# Designing a nanobody against Capnocytophaga immunity protein 8

The target is immunity protein 8 of a polymorphic toxin system from Capnocytophaga.

Target sequence, possibly one domain of the protein: MKELLFEEDKEYVAIVEASKCRTYIGFIEALNEAFFIHTGQEPHINDTMWYIFSSDVGHRKIKMLFMRSGALKKLPIYDEIIADLIQWKRYWESENAKNQLEWEFC

Starting nanobody, numbered sequentially along the chain: QVQLQESGGGLVQPGGSLRLSCAASGTLVDNSAMGWYRQAPGKERELVASIYPTGDVFYAESVEGRFTISRDNVKNTLYLQMNSLKPEDTAMYYCRDRQHGSWGQGTQVTVSS

Predicted starting complex, target first:
């Protein structure tokens, strides 16, 4: 009972290394590292999305902290990352009222 | 090597419709994040629509409700259905394999009376 309540209320903070987000593959790799995803295969958005946005993981509230992101906002990839985050937030929060996706660039 | 070839652009009156196609090779349109971008003269290239391998889609606010991104996995082709076209939609439209960073050559869409 208590662990389920803590897991439902607990925010998972994913530390995303923004310096790796210079290409889309680099972004996927940075997410995999932040969420401890290890598939033994080349990084692919399908695997990353499946793992992050899974009811089985128990992380209803997710916050992504993009560390060292000063240069990221100047790169073309930034708009693609924002589009992904917006779409993932729409998807995740529509799946369950307790689900939350937030992000911050530090 | 990813290769992307757009087609279907042209001249159309305001309120009209066009369907853009992007034939892909060296990648599978249902196994990459794919997108349509546009660039009007003197403006920066902008993301218009994206489709993820899962089938989930994203649209820019300026086109939401008017444009539809889709794909045909058998033909390995990405589409952009553009309805209710406005002069502001005039631009060169590009297909992109966002997973690999590859661009097509572009197809011109011109909306004018």
């Amino acid at each position: 009972m208590k662990e389920l309540l803590f897991e439902e209320d607990k925010e998972y903070v994913a530390i995303v290394e923004a310096s790796k987000c210079r290409t889309y593959i680099g972004f996927i790799e940075a997410l995999n590292e932040a969420f401890f995803i290890h598939t033994g295969q080349e990084p692919h958005i399908n695997d990353t999305m499946w793992y992050i946005f899974s009811s089985d993981v128990g992380h209803r509230k997710i916050k992504m902290l993009f560390m060292r992101s000063g240069a990221l906002k100047k790169l073309p990839i930034y708009d693609e990352i924002i589009a992904d985050l917006i779409q993932w937030k729409r998807y995740w929060e529509s799946e369950n009222a307790k689900n939350q996706l937030e992000w911050e660039f530090c | 090597q990813v290769q992307l070839q757009e087609s279907g652009g042209g001249l159309v009156q305001p309120g009209g419709s066009l369907r853009l196609s992007c034939a892909a090779s060296g990648t599978l349109v249902d196994n990459s994040a794919m997108g349509w971008y546009r660039q009007a003269p003197g403006k920066e290239r902008e993301l218009v629509a994206s489709i993820y391998p899962t089938g989930d889609v994203f649209y820019a606010e300026s086109v939401e409700g008017r444009f539809t991104i889709s794909r045909d996995n058998v033909k390995n082709t990405l589409y952009l259905q553009m309805n209710s076209l406005k002069p502001e939609d005039t631009a060169m439209y590009y297909c992109r394999d966002r997973q690999h960073g590859s661009w097509g050559q572009g197809t011109q869409v011109t909306v004018s009376s």

All structures and binding effects described here are computed, and none has been measured.

## Y52M and P53G

The starting nanobody is our reference, and the first variant alters two neighbours in its CDR2 with Y52M and P53G. The reference cannot be placed reliably on the target, so its contacts are unknown. The pair is predicted to be harmful. The variant's placement is also uncertain, though trading proline for glycine may loosen the loop.

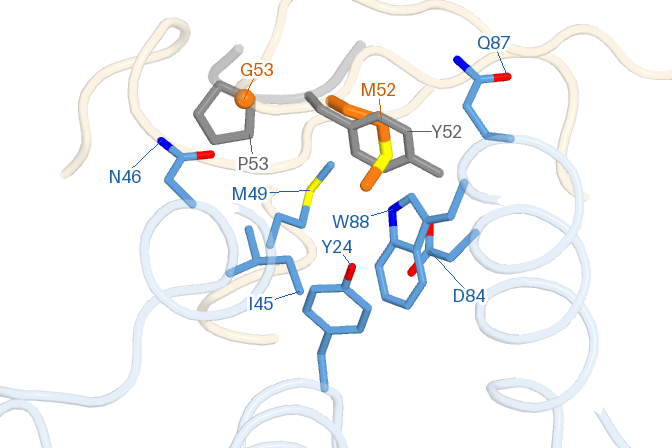
Y52M and P53G near target I45, M49, D84 and W88, with old side chains gray, new ones orange and target residues blue. Throughout, dashed lines are the polar contacts of just the one model drawn; the description keeps to bonds found in a majority of the models.

## Y52F and P53K

At the same positions, Y52F removes a hydroxyl and P53K introduces a long, positive side chain. This is a poorer predicted binder, with no dependable contacts. Both variants so far lose the proline, but both also alter its neighbour.

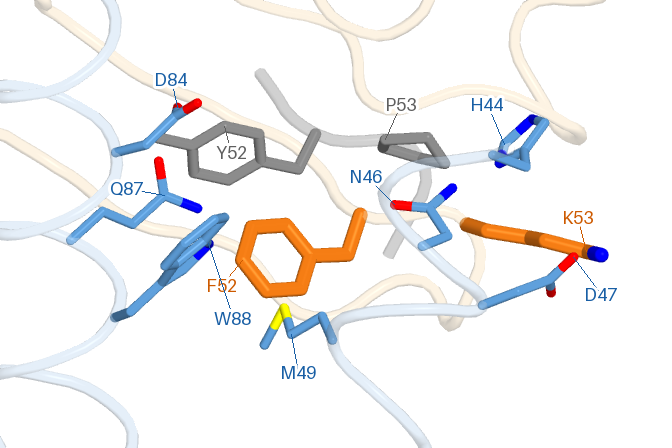
Y52F and P53K with target H44, N46, D47, M49 and W88.

## N31D and Y52F

Y52F now comes with N31D, which adds a negative charge to CDR1. The pair is predicted to be harmless, without displacing the reference. It does yield an interpretable complex: binder D31 hydrogen-bonds to target N46 and, through its backbone, to H44, while binder F52 lies against target M49, D84, Q87 and W88. Phenylalanine thus seems acceptable, casting suspicion on P53K in the previous variant.

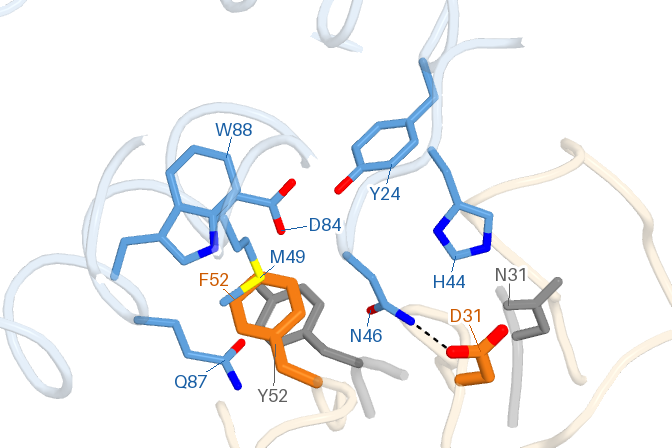
N31D and Y52F with target H44, N46, M49, D84, Q87 and W88.

## V57T and F58Y

Further along CDR2, V57T and F58Y each introduce a hydroxyl with little change in shape. They are predicted to be tolerated, with no gain. The binding mode stays unresolved, and neither is kept.

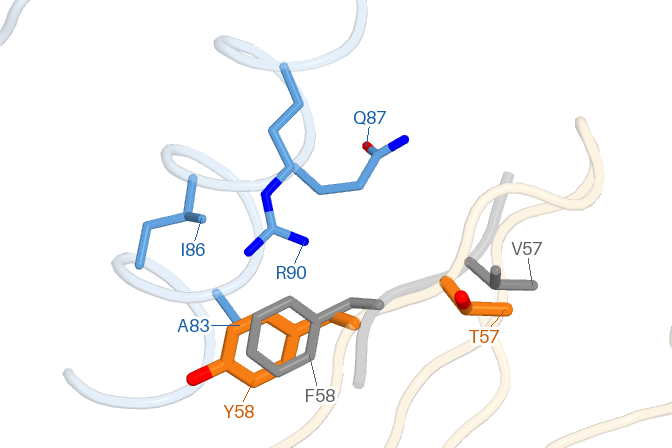
V57T and F58Y beside target A83, I86, Q87 and R90.

## Y52V and R96K

Y52V replaces the CDR2 ring with a small branched group, and R96K keeps a CDR3 charge but gives up the guanidinium. The predicted effect is negative. There is no trustworthy complex to show which loss matters.

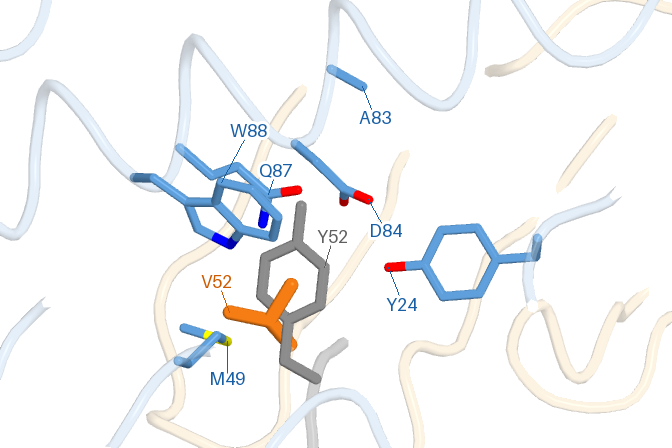
Y52V among target Y24, M49, D84, Q87 and W88.

## Y52L and Q99L

Leucine replaces both an aromatic residue in CDR2 and a polar amide in CDR3. Together, Y52L and Q99L are expected to reduce affinity. Position 52 may prefer a ring, although no reliable contacts support that reading here.

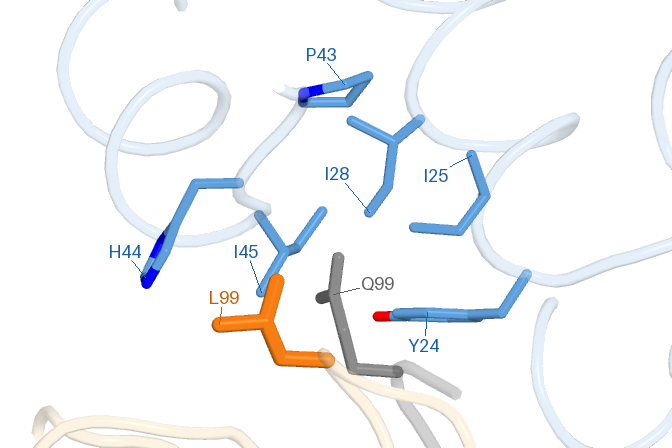
Q99L near target Y24, I25, I28, H44 and I45.

## D56G and Q99F

D56G strips an acidic side chain from CDR2, while Q99F puts a ring into CDR3. The combination is predicted to be damaging. The model is too uncertain to supply a reason.

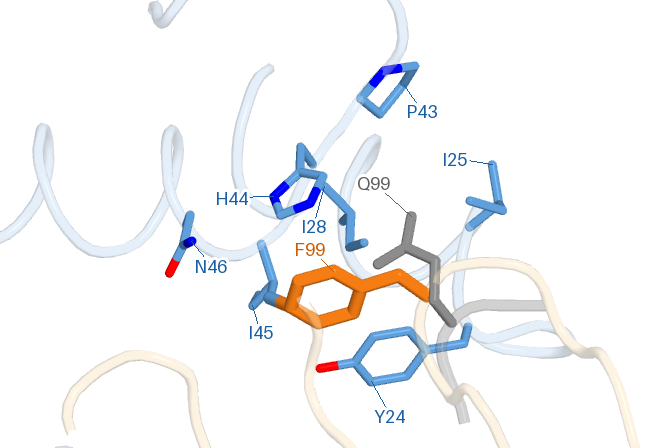
Q99F with target Y24, I25, I28 and P43 through N46.

## N31R and F58Y

N31R brings a large positive residue to CDR1, alongside F58Y in CDR2. The result is a poorer predicted binder with no settled orientation. Since F58Y is tolerated beside V57T, the arginine is the likelier cause, though it is not tested alone.

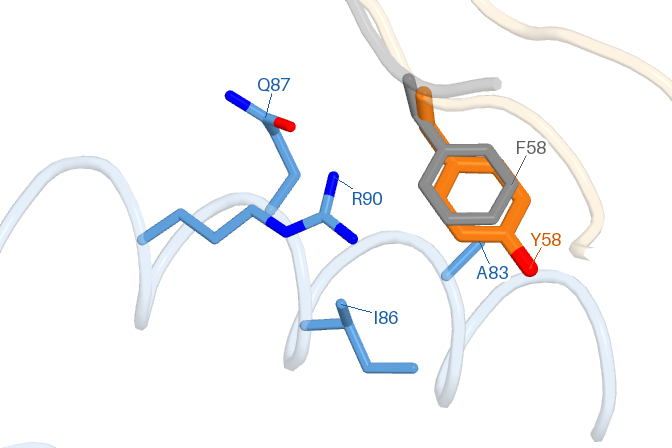
F58Y alongside target A83, I86, Q87 and R90.

## V57L and F58R

Within CDR2, V57L lengthens a hydrophobic side chain and F58R exchanges a ring for a charge. These changes are predicted to be harmful. The modelled position of the nanobody is too doubtful to explain why.

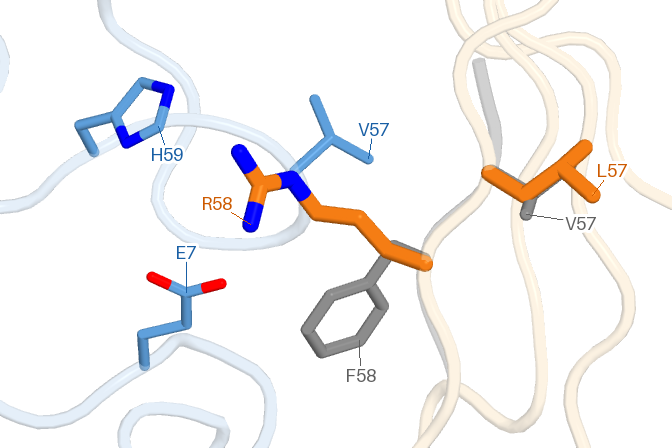
Binder changes V57L and F58R near the target's E7, V57 and H59, with the old binder laid onto the new pose.

## V57N and Q99F

V57N makes a CDR2 position polar, and Q99F returns in CDR3. The predicted effect is negative, and the contacts remain undefined. Both variants carrying F99 fall behind, but each has a second change that could be responsible.

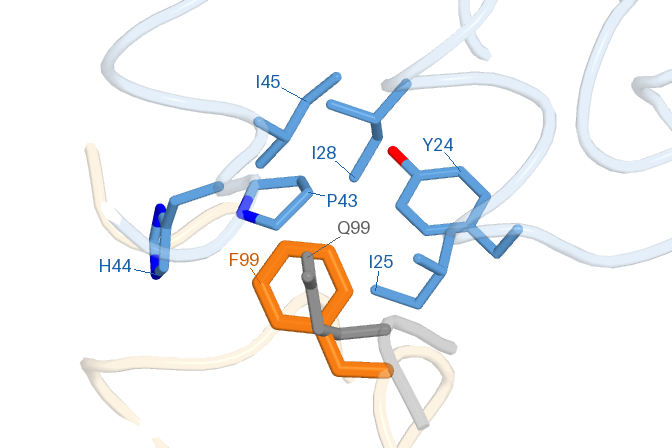
Q99F beside target Y24, I25, I28, P43, H44 and I45.

## Y52N and D56T

Y52N and D56T place small, neutral, polar residues at two CDR2 sites. This variant is expected to reduce affinity. It offers no firm structure, though the result again fits a preference for a ring at 52.

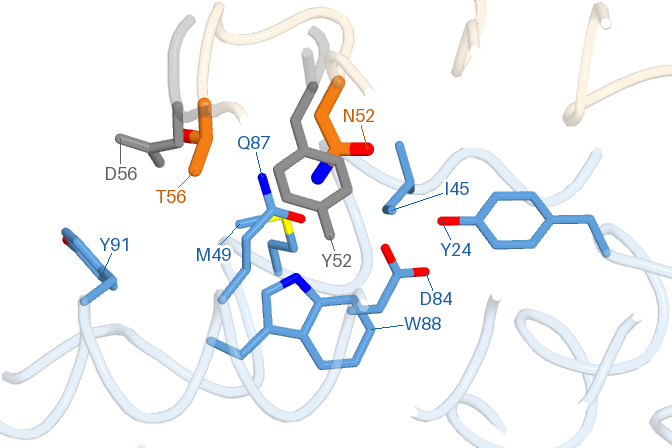
Y52N and D56T with target M49, D84, Q87, W88 and Y91.

## V57Y and Q99I

V57Y adds aromatic bulk to CDR2, and Q99I gives CDR3 a branched hydrophobic residue. The pair is predicted to be damaging, for reasons the uncertain complex cannot reveal. The starting nanobody remains the reference.

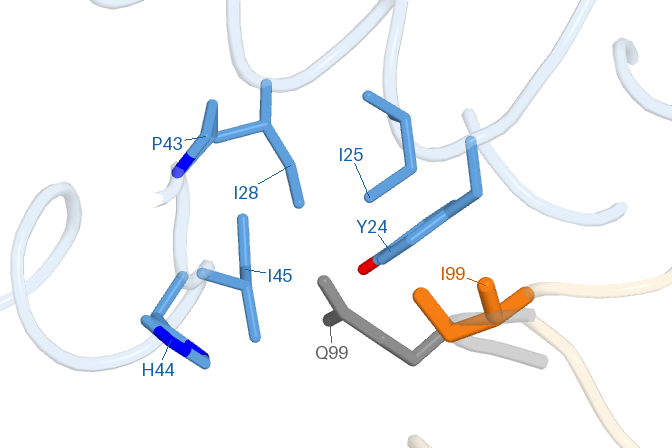
Q99I near target Y24, I25, I28, H44 and I45.

## S32D and F58Y

S32D adds a carboxylate to CDR1 and F58Y a hydroxyl to CDR2, replacing residues whose contacts are unknown. The pair is predicted to be helpful and becomes the reference. The nanobody now has a defined placement, with its D32 hydrogen-bonded to H44 in a target loop and its Y58 resting on A83 in a target helix. The new bond may help orient CDR1, but neither change is isolated, so they share the credit.

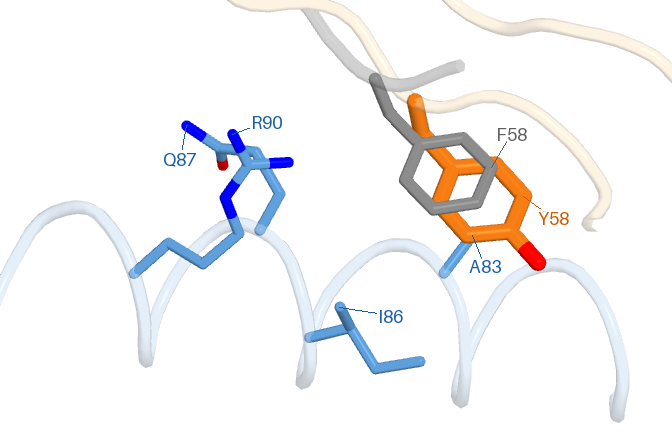
F58Y with target A83, I86, Q87 and R90.

## Y58F and Q99G

Y58F reverts the residue lying on target A83. Q99G removes a CDR3 side chain that hydrogen-bonds to the backbone of target P43 and I45 and leans against H44. The predicted effect is strongly negative, and the defined placement disappears. Losing the glutamine's hold on the target while making CDR3 more flexible is a plausible cause, though the missing hydroxyl may contribute.

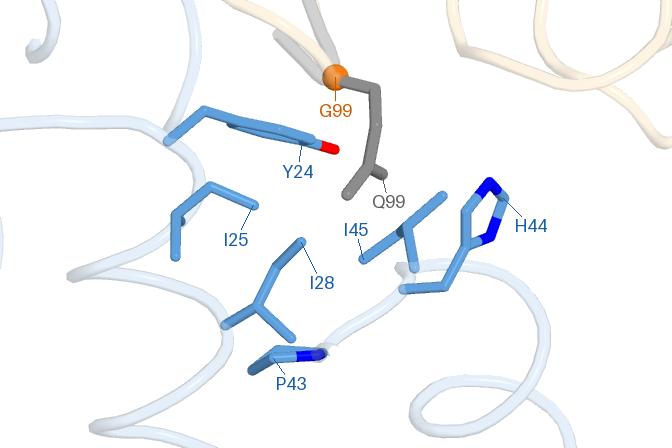
Q99G near target P43, H44 and I45, with the variant laid onto the earlier design's pose.

## N31Y and Y58M

N31Y enlarges a CDR1 residue whose backbone hydrogen-bonds to target H44, and Y58M replaces the ring over target A83 with a flexible chain. This is a poorer predicted binder that cannot be positioned with confidence. Crowding at 31 would fit the N31R result, but loss of the ring could matter as much.

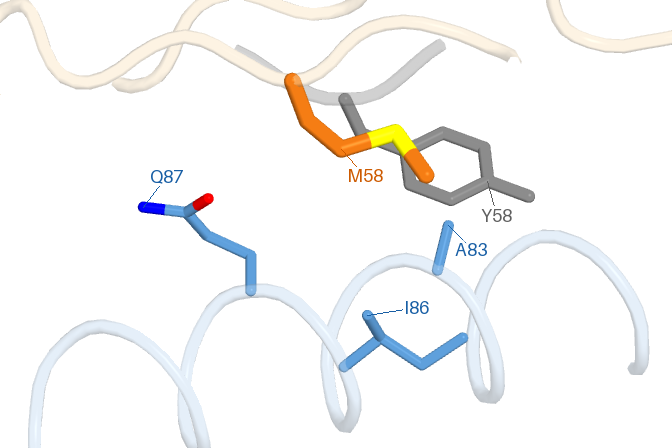
Y58M beside target A83, I86 and Q87.

## Y52F and D56L

Y52F and D56L remove polar groups from CDR2. In the reference, Y52 hydrogen-bonds to target D84 and touches D84 and Q87, while D56 lies against target Q87 and hydrogen-bonds to it. The changes are expected to enhance affinity, and both enter the reference.

Binder F52 now nestles among target I45, M49, D84, Q87 and W88, and binder L56 covers target Q87 and Y91. Binder L56 and V57 also make backbone hydrogen bonds to target Q87. Broader nonpolar burial and these new bonds probably outweigh the lost ones. Y52F brings no gain alongside N31D, so any benefit may depend on its context.

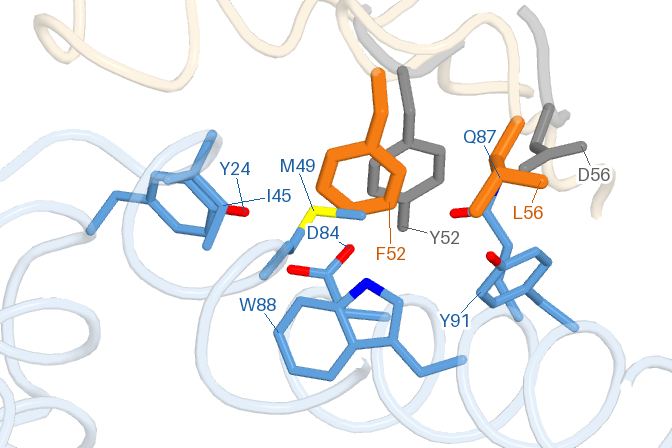
Y52F and D56L among target I45, M49, D84, Q87, W88 and Y91.

## A33V and Q99M

A33V enlarges a CDR1 residue that only grazes target Y24 and I45. Q99M replaces the CDR3 amide that touches target H44 and bonds to the backbone of P43 and I45. The pair is predicted to be advantageous and is carried forward as the reference.

Binder V33 now presses against target Y24 and I45, while M99 spreads across target Y24, I25, I28, H44 and I45. Elsewhere, binder P53 gains contact with target I45, and binder R98 with target E80. In exchange, binder D32 loses its bond to target H44, and target Q87 loses its contact with F52 and its backbone bond from L56.

Filling this hydrophobic patch seems worth those losses. Hydrophobicity at 99 is not sufficient, however, since the leucine, phenylalanine and isoleucine variants all fall behind. Methionine's flexibility may suit the site, or the difference may lie in their partner changes and earlier background.

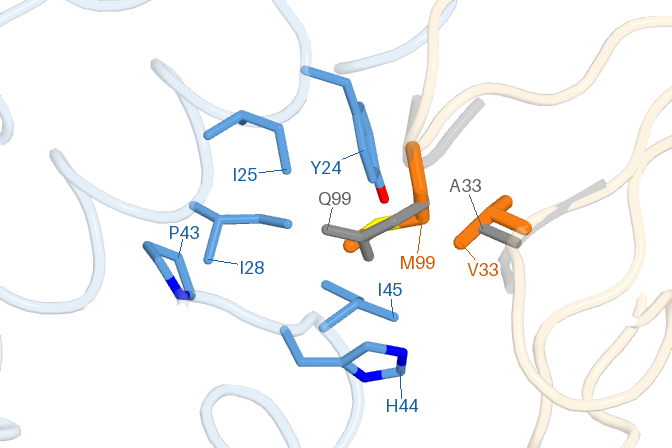
A33V and Q99M with target Y24, I25, I28, H44 and I45.

## L56Y and R96K

L56Y puts a ring where leucine meets target Q87 and Y91, and R96K alters the CDR3 residue that forms a salt bridge with target E80. The variant is a far poorer predicted binder, with no reliable placement. Tyrosine may be too bulky, or lysine may fail to reproduce arginine's reach and geometry; the earlier R96K variant also loses ground.

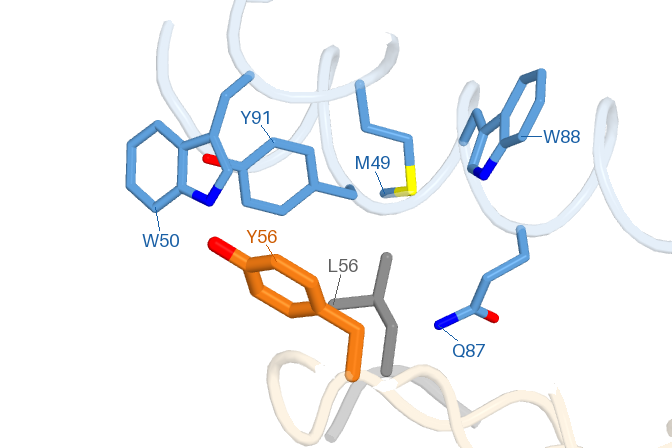
L56Y near target M49, W50, Q87, W88 and Y91.

## V33E and L56D

V33E and L56D introduce carboxylates where valine contacts target Y24 and I45 and leucine contacts target Q87 and Y91. They are predicted to be severely damaging, and the reference stands. The new contacts cannot be trusted, but burying charges against largely nonpolar surfaces would likely be costly.

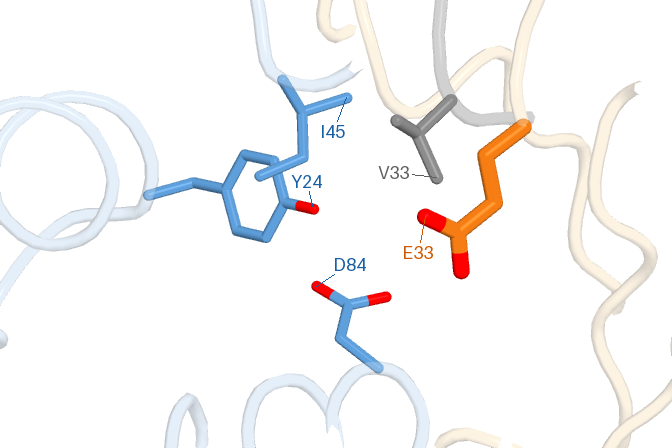
V33E with target Y24, I45 and D84.

## The final design and what the target favors

The best design carries S32D, A33V, Y52F, D56L, F58Y and Q99M. It is a far better predicted binder than the start, although confidence in its modelled interface is only moderate.

Final sequence: QVQLQESGGGLVQPGGSLRLSCAASGTLVDNDVMGWYRQAPGKERELVASIFPTGLVYYAESVEGRFTISRDNVKNTLYLQMNSLKPEDTAMYYCRDRMHGSWGQGTQVTVSS

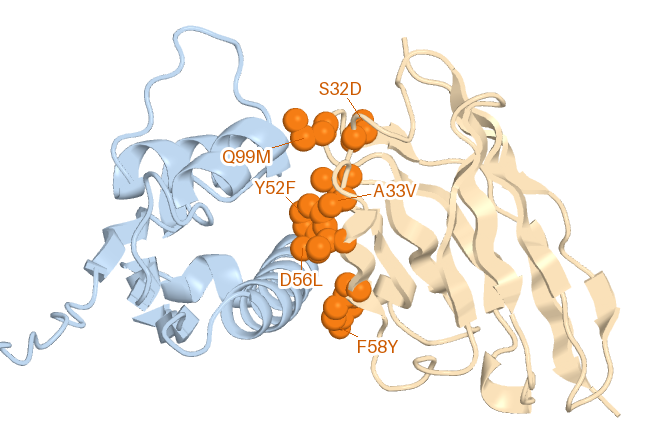
The final complex, with the target pale blue, the binder pale orange and side chains that differ from the start as orange spheres.

The predictions favor a hydrophobic centre built from all three CDRs. A compact valine at binder position 33 and a flexible methionine at 99 cover the patch around target Y24 and I45. Phenylalanine at 52 reaches target I45, M49 and W88, and proline at 53 meets target I45 and N46. Leucine at 56 lies against target Q87 and Y91, and tyrosine at 58 against target A83.

Around that centre, the predictions favor polar partners. Binder N31 hydrogen-bonds to target H44, and the backbone of binder V57 to target Q87. Target E80 receives salt bridges from binder R96 and R98 and a hydrogen bond from framework Y37. Binder R98 also pairs with target D84, and framework E64 with target R90.

The predictions disfavor acids at binder positions 33 and 56, large residues at 31, non-aromatic residues at 52 or 58, replacement of P53, lysine at 96 and glycine at 99. Because every variant combines two changes, each of these single-position preferences remains an inference.